The target is an ATP synthase F1 complex delta/epsilon subunit N-terminal domain-containing protein from Actinomycetaceae.

Target sequence: MALQVSIVSRQAELFRGEATHVAIPTVTGSLGILPGRQPLLAAMQAGTVDLTLVGGGTRSIDVDEGFASVDEDEVTIVVDRQIGDQSE

Starting nanobody binder, numbered sequentially along the chain: QVQLQESGGGLVQAGGSLRLSCAASGRTSDILGMGWYRQAPGKERELVATIIFNGQKTYADSVRGRFTIARDNAKNTVYLQMNSLNPEDTAVYYCNAIARRSRGPGIEDYWGQGTQVTVSS

A model of the two together, with the target as the first chain:
Amino acid sequence: MALQVSIVSRQAELFRGEATHVAIPTVTGSLGILPGRQPLLAAMQAGTVDLTLVGGGTRSIDVDEGFASVDEDEVTIVVDRQIGDQSE
Amino acid sequence: QVQLQESGGGLVQAGGSLRLSCAASGRTSDILGMGWYRQAPGKERELVATIIFNGQKTYADSVRGRFTIARDNAKNTVYLQMNSLNPEDTAVYYCNAIARRSRGPGIEDYWGQGTQVTVSS
């Protein structure tokens, strides 16, 4: 089973992919999302979105404050503006 | 600064329909998403439905198939069409907007004052 993940701003789609797990940086700590999650809208603080990709790899994406919308295995992360990928 | 004005609440018999409206004013170009939450007496406020700037919608499982959220971008207004109402839908319904913060990075929430929906049997 997989999550359909996108990270968007008003200007652009910053990421789209499939994951088996997504961790988002909420104001109360890191929140993990698995397939089958009940509908959720959660505020995010600035931090790192961590994805476990289909096929076993991982990806980490730095984000500003925003929110995550989860419904029927679709995870949409909305950010105010793009923060660059971490290279190190 | 975003102001939200709800309308459309009221009393309706079970099985009936209502349409709620929420008009946004002020810095509406900063809005990233809008939606509806509700709070019944003695219960915590819960998500009902949301719509974000790209048209993507979220519904609570308890209203899926009965309620529809829609947005009129020209009027900065969201609507909640509520069909097949039952007494468990009785609550104060609050409009919510999530918008870019006007100073500095990030987002902030805005809330309406709420509109009462009462469903009688």
């Amino acid at each position: 089973m997989a999550l359909q993940v996108s990270i968007v701003s008003r200007q652009a789609e910053l990421f789209r992919g499939e994951a088996t797990h997504v961790a988002i940086p909420t104001v109360t700590g890191s929140l993990g999302i698995l397939p089958g999650r009940q509908p959720l809208l959660a505020a995010m603080q600035a931090g790192t979105v961590d994805l476990t990709l289909v096929g076993g790899g991982t990806r980490s994406i730095d984000v500003d404050e925003g929110f995550a919308s989860v419904d029927e295995d679709e995870v949409t992360i909305v950010v105010d503006r793009q923060i660059g990928d971490q290279s190190e | 600064q975003v102001q939200l004005q709800e309308s459309g609440g009221g009393l309706v018999q079970a099985g009936g329909s209502l349409r709620l409206s929420c008009a946004a004013s002020g810095r509406t170009s900063d809005i990233l998403g809008m939606g509806w939450y509700r709070q019944a007496p003695g219960k915590e406020r819960e998500l009902v439905a949301t719509i974000i700037f790209n048209g993507q919608k979220t519904y609570a499982d308890s209203v899926r198939g009965r309620f529809t959220i829609a947005r009129d971008n020209a009027k900065n207004t969201v609507y909640l069409q509520m069909n097949s109402l039952n007494p468990e839908d009785t609550a104060v319904y609050y409009c919510n907007a999530i918008a870019r913060r006007s100073r500095g990075p990030g987002i902030e929430d805005y809330w309406g004052q709420g509109t009462q929906v009462t469903v009688s049997s």

All structures and binding outcomes here are computed predictions, and none has been measured in an experiment.

Q: Trial 1 changes the binder's Q to K at position 56, in CDR2. What happens?

A: Predicted binding is far weaker, so the parent sequence stays. Q56 hydrogen bonds to target T76, but with lysine the binder cannot be placed reliably, leaving the cause uncertain.

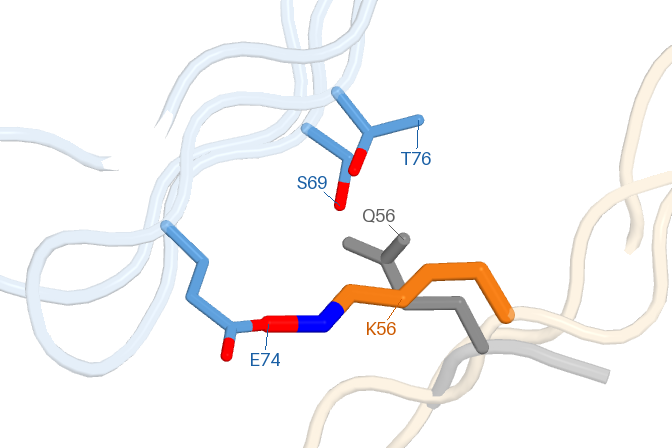
Q to K at position 56 near target S69, E74 and T76, with the old side chain gray, the new one orange and target residues blue. In every panel, a dashed line is a polar contact in that particular model; the text goes by what most predictions agree on, which may be fewer bonds.

Q: Trial 2 combines Y to I at position 59 (CDR2) with I to V at position 98 and R to E at position 101 (CDR3). How does it fare?

A: The predicted effect is strongly negative, and no dependable pose emerges. In the parent, Y59's backbone bonds to target D71, I98 touches target F67, and R101 forms a salt bridge with target E65. Replacing that attraction with repulsion could hurt, but no change is tested alone.

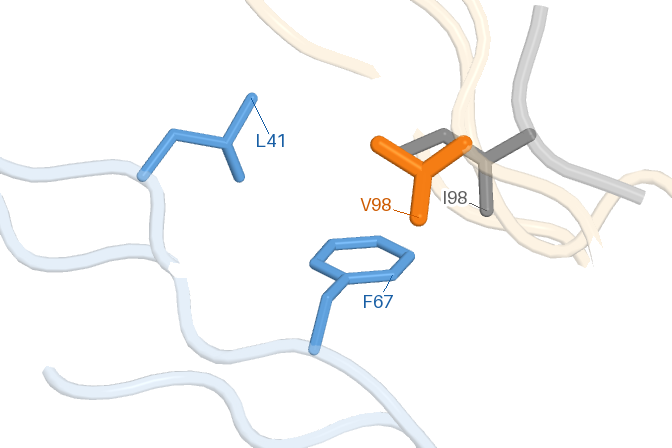
I to V at position 98, with target L41 and F67.

Q: What follows from R to Y at position 100, in CDR3, in trial 3?

A: The modelled interaction gets stronger, and this becomes the parent sequence. R100 lay against target D80, close to the like charge of target R81. The neutral tyrosine hydrogen bonds to the backbone of target R10 and V79 and rests against R10 and D80. These gains seem to outweigh CDR1's lost contacts with R10.

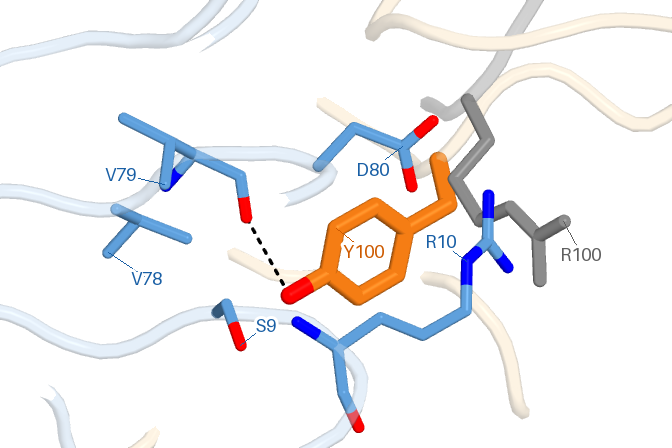
R to Y at position 100, with target R10, V79 and D80.

Q: Trial 4 tries T to F at position 58, in CDR2. What is the result?

A: This is expected to reduce affinity and is dropped. T58 hydrogen bonds to target S69 and touches P39 and D71. Phenylalanine lies against target P39, L40 and L41, but has no hydroxyl, and binder Q56 also loses its bond to the S69 backbone. The polar contacts appear to be worth more than added bulk.

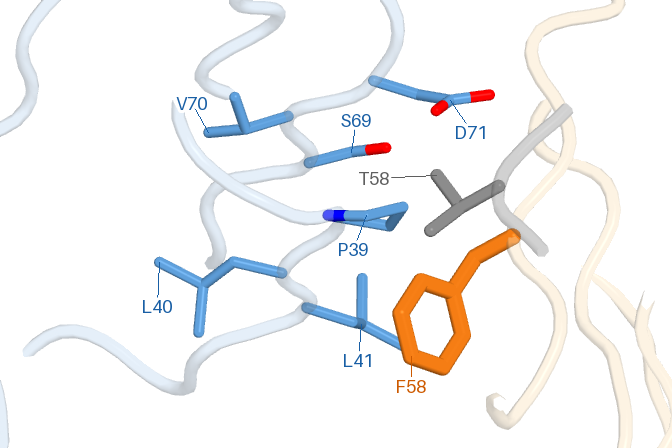
T to F at position 58, with target P39, L40, L41 and S69.

Q: In trial 5, CDR2 takes I to T at position 52, F to M at position 53 and T to H at position 58. What comes of it?

A: The set is predicted to be very harmful and is discarded. The parent's I52 meets target F67, S69 and T76, F53 meets target V8 and V78, and T58 bonds to target S69. The variant's placement is too uncertain to show which change matters.

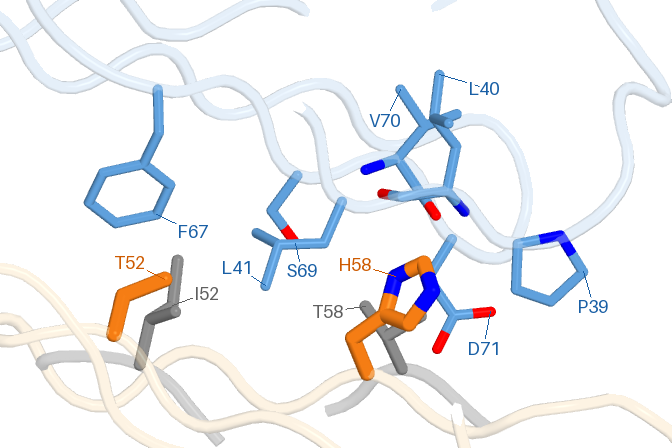
T to H at position 58 and I to T at position 52, with target P39, F67 and S69.

Q: How does trial 6 go, with I to Y at position 107, in CDR3?

A: The modelled interaction gets much weaker. I107 sits against target G66 and F67, while the tyrosine variant finds no reliable pose. A large ring may fit poorly here, and isoleucine stays.

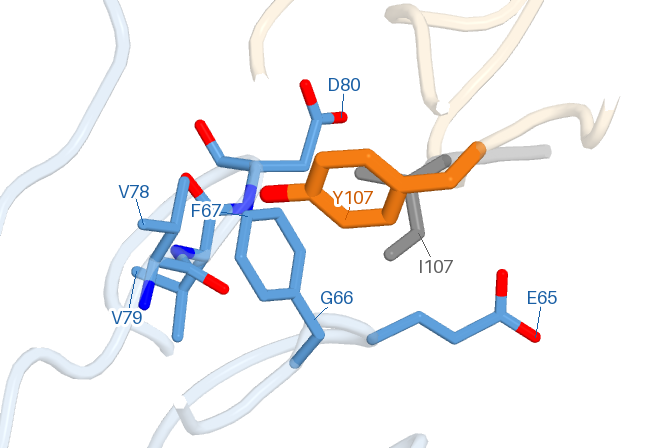
I to Y at position 107, with target E65, G66 and F67.

Q: Trial 7 makes Q to N at position 56. What does that do?

A: Predicted binding is weaker, so glutamine remains. In this parent, Q56 hydrogen bonds to target T76 and the backbone of S69 and E74. Asparagine keeps only the T76 bond, probably because it is shorter.

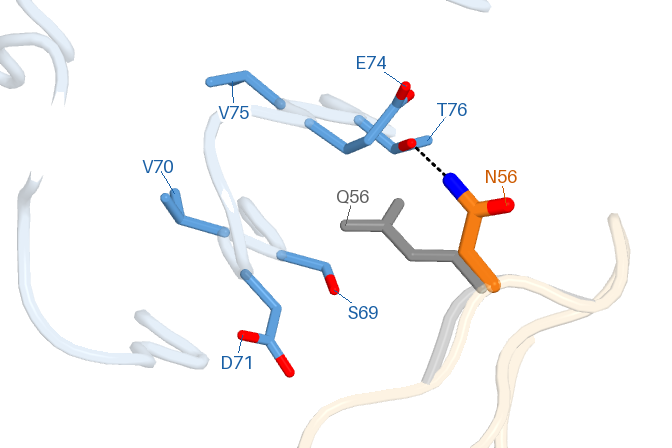
Q to N at position 56, with target S69, E74 and T76.

Q: Trial 8 brings together G to L at position 33 (CDR1), Y to V at position 59 and P to H at position 105 (CDR3). What is the effect?

A: The combination is expected to enhance affinity greatly and becomes the parent sequence. Where glycine made no lasting contact, L33 meets the hydrophobic target residues L41 and F67. H105 trades proline's contact with target D64 for hydrogen bonds to D80 and R81, and V59 keeps the backbone bond to target D71. Binder R101 and I107 also gain backbone bonds to target R10 and E65, respectively. The credit cannot be divided among the changes.

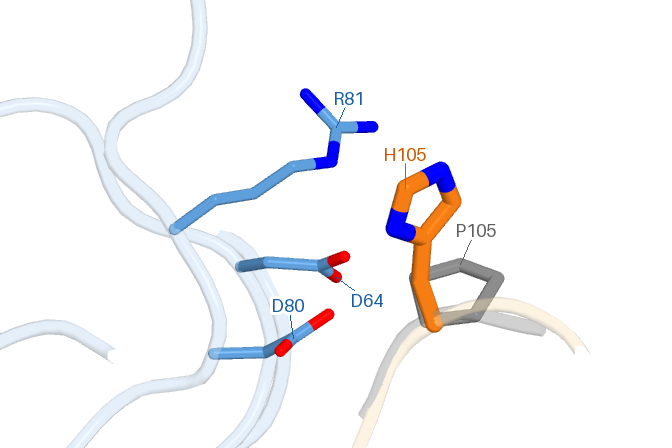
P to H at position 105, with target D64, D80 and R81.

Q: What about trial 9, with L to G at position 33 and V to S at position 59?

A: The predicted effect is negative, and neither change is kept. Glycine gives up the packing against target L41 and F67, and CDR3 loses contacts with target R10, V79 and R81. S59 still bonds to target D71 through its backbone, making the missing leucine the likelier cause, though it is not isolated.

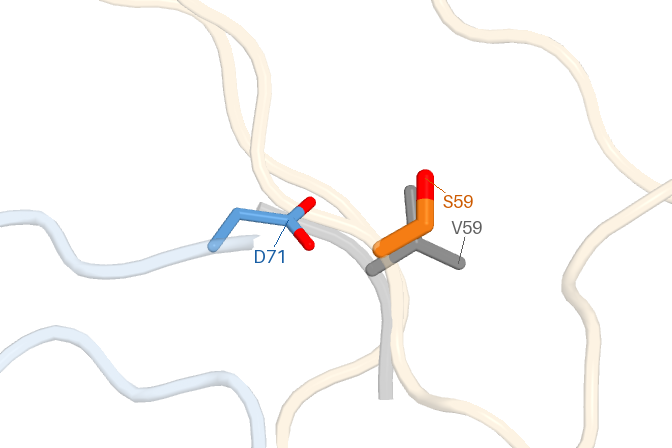
V to S at position 59, with target D71.

Q: Trial 10 pairs L to I at position 32 (CDR1) with G to P at position 106 (CDR3). How does binding respond?

A: Predicted binding is much weaker, so the parent stands. L32 touches target F67 and V78, but isoleucine reaches only V78. G106's backbone bond to target D80 disappears, with proline just grazing target E65, and binder Y100 loses target R10. Proline is rigid and lacks a backbone NH, so it may disturb the loop, though either change could contribute.

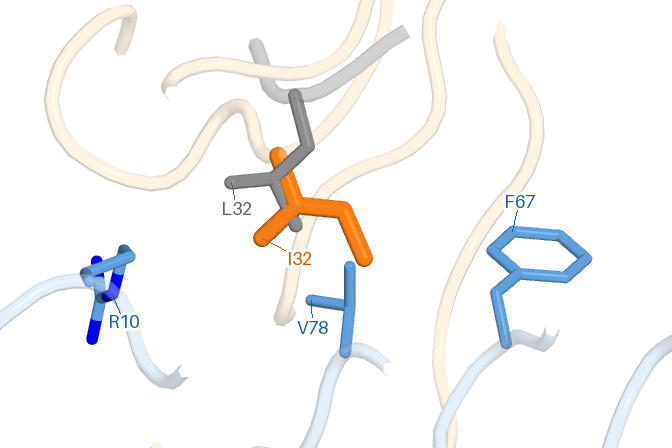
L to I at position 32, with target R10, F67 and V78.

Q: Trial 11 introduces F to Y at position 53 and D to Y at position 109 (CDR3). What results?

A: The pair is predicted to be helpful and enters the parent sequence. F53 rested on target V8, whereas Y53 only brushes V8 and V78. Y109 reaches target A43, where aspartate had no stable contact. The benefit may come from position 109, but this trial cannot separate the two.

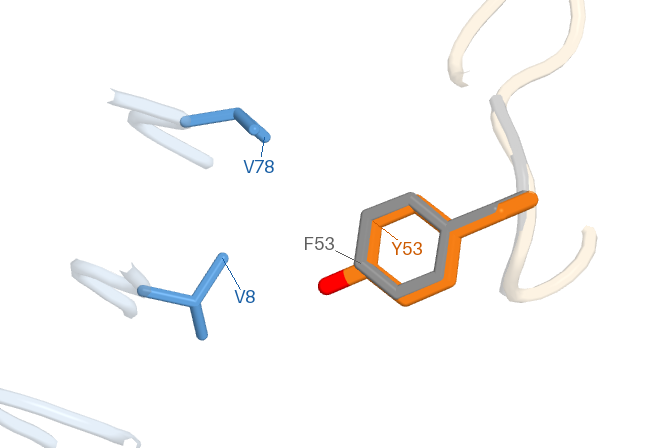
F to Y at position 53, with target V8 and V78.

Q: Trial 12 tries I to Y at position 107 in the present parent. What happens?

A: It is expected to reduce affinity sharply and is not kept. Tyrosine retains isoleucine's contacts with target E65 and G66 and adds hydrogen bonds to the backbone of target V78, V79 and D80. Meanwhile, binder Y100 loses its packing on target D80, and Y109 loses target A43. The ring may crowd its neighbors, but the contacts do not fully explain so large a drop.

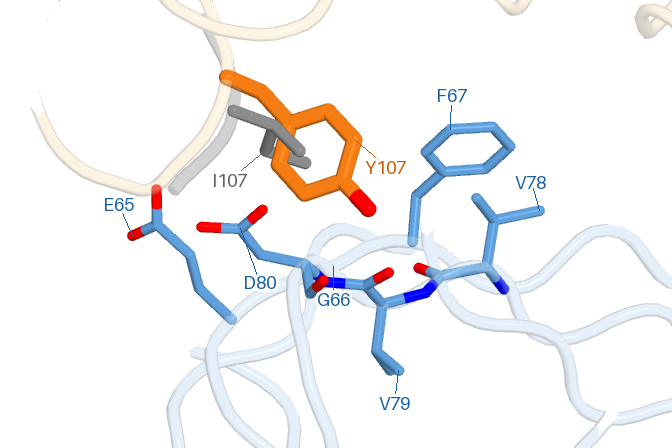
I to Y at position 107, with target E65, G66, V78, V79 and D80.

Q: Trial 13 combines L to V at position 32 with I to L at position 107. How does it compare?

A: The changes are predicted to be harmless but no improvement, so the parent stays. V32 preserves the contacts with target F67 and V78. L107 still touches target G66 and bonds to E65 through its backbone. These similar aliphatic side chains seem able to do the same jobs.

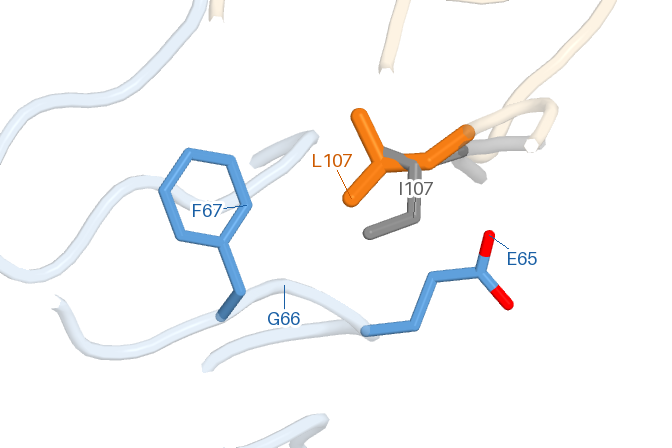
I to L at position 107, with target E65, G66 and F67.

Q: What does G to E at position 104, in CDR3, do in trial 14?

A: The predicted effect is strongly negative, and glycine stays. G104 hardly meets target R10, and the variant has no trustworthy pose, so contacts give no explanation. The loop may need glycine's flexibility, or the acidic target surface may repel glutamate.

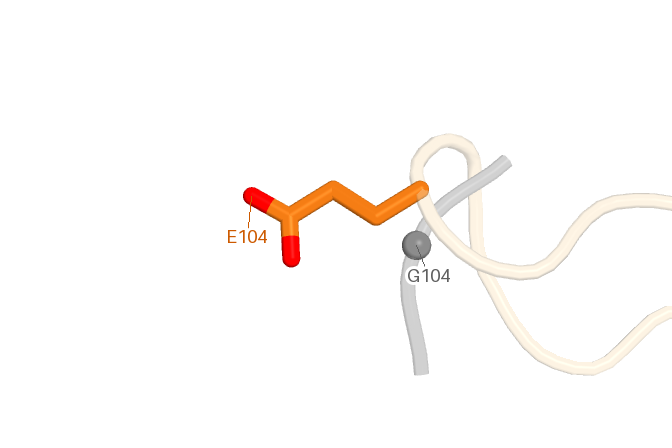
G to E at position 104, laid onto the parent's pose, with no target residue close enough to draw.

Q: Trial 15 makes Y to F at position 53. What is the outcome?

A: Predicted binding is about the same, and Y53 remains. Phenylalanine rests on target V8, which tyrosine only skims. The hydroxyl thus seems dispensable, pointing to Y109 as the source of trial 11's gain. Yet Y109's contact with target A43 vanishes here without cost, so how it helps is unclear.

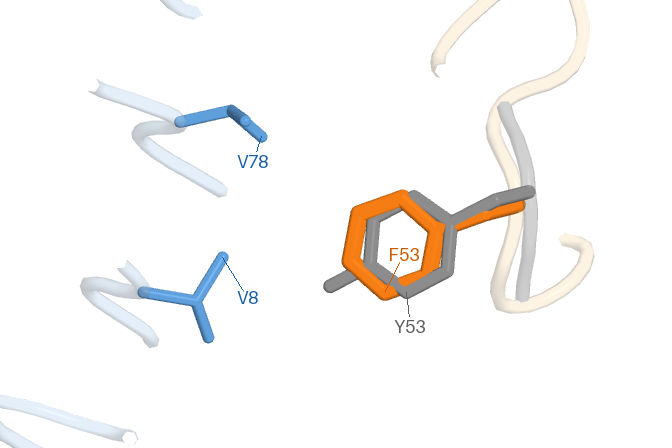
Y to F at position 53, with target V8 and V78.

Q: How does Q to K at position 56 fare in the present parent, in trial 16?

A: The modelled interaction is essentially unchanged, and the parent is retained. Lysine exchanges the hydrogen bond to target T76 for a salt bridge with target E74. The contrast with trial 1 suggests that tolerance of this change depends on the rest of the interface.

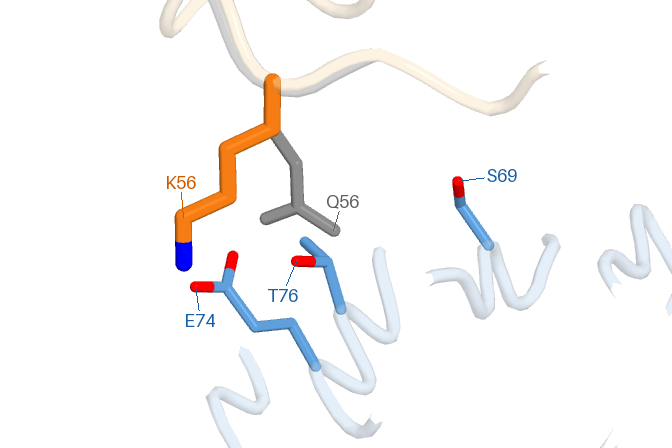
Q to K at position 56, with target S69, E74 and T76.

Q: Trial 17 changes Y to R at position 100. What follows?

A: The modelled interaction gets far weaker, so tyrosine stays. Arginine touches target R10 and forms a salt bridge with D80, but the hydrogen bonds to the backbone of R10 and V79 are gone. Binder R101 also loses its bond to R10. As in trial 3, tyrosine seems to anchor the loop better.

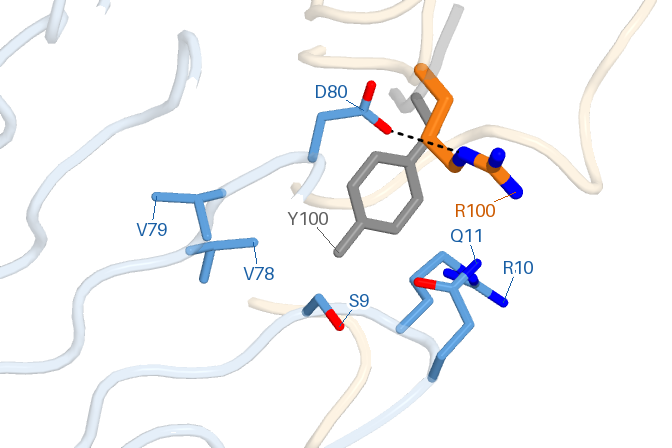
Y to R at position 100, with target R10, V79 and D80.

The best design comes from trial 11 and has far stronger predicted binding than the start, with a confidently modelled interface. It carries L33, Y53, V59, Y100, H105 and Y109.

Final sequence: QVQLQESGGGLVQAGGSLRLSCAASGRTSDILLMGWYRQAPGKERELVATIIYNGQKTVADSVRGRFTIARDNAKNTVYLQMNSLNPEDTAVYYCNAIAYRSRGHGIEYYWGQGTQVTVSS

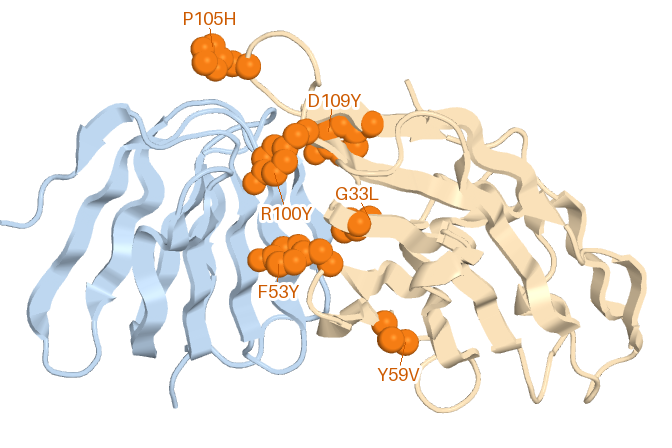
The whole final complex, with the target pale blue, the binder pale orange and side chains that differ from the start as orange spheres.

The predictions favor aliphatic side chains at binder positions 32, 33, 52 and 98, covering target F67 and nearby L41 and V78. In CDR3, they most clearly favor tyrosine at 100, bonding to the backbone of target R10 and V79. They also support H105 and G106 beside target D80, isoleucine or leucine at 107, and probably tyrosine at 109.

Along target S69 to T76, the predictions favor polar partners: a small hydroxyl-bearing residue at binder position 58 and a long side chain at 56, with glutamine safer than lysine. Binder R64, never varied, pairs with target D71 and E72. Position 59 binds through its backbone, and position 53 accepts phenylalanine or tyrosine.

The changes to avoid, according to the predictions, are phenylalanine at 58, asparagine at 56, arginine at 100, glutamate at 104 and tyrosine at 107. Glycine at 33, glutamate at 101 and proline at 106 are also suspect, though each was introduced only alongside other changes.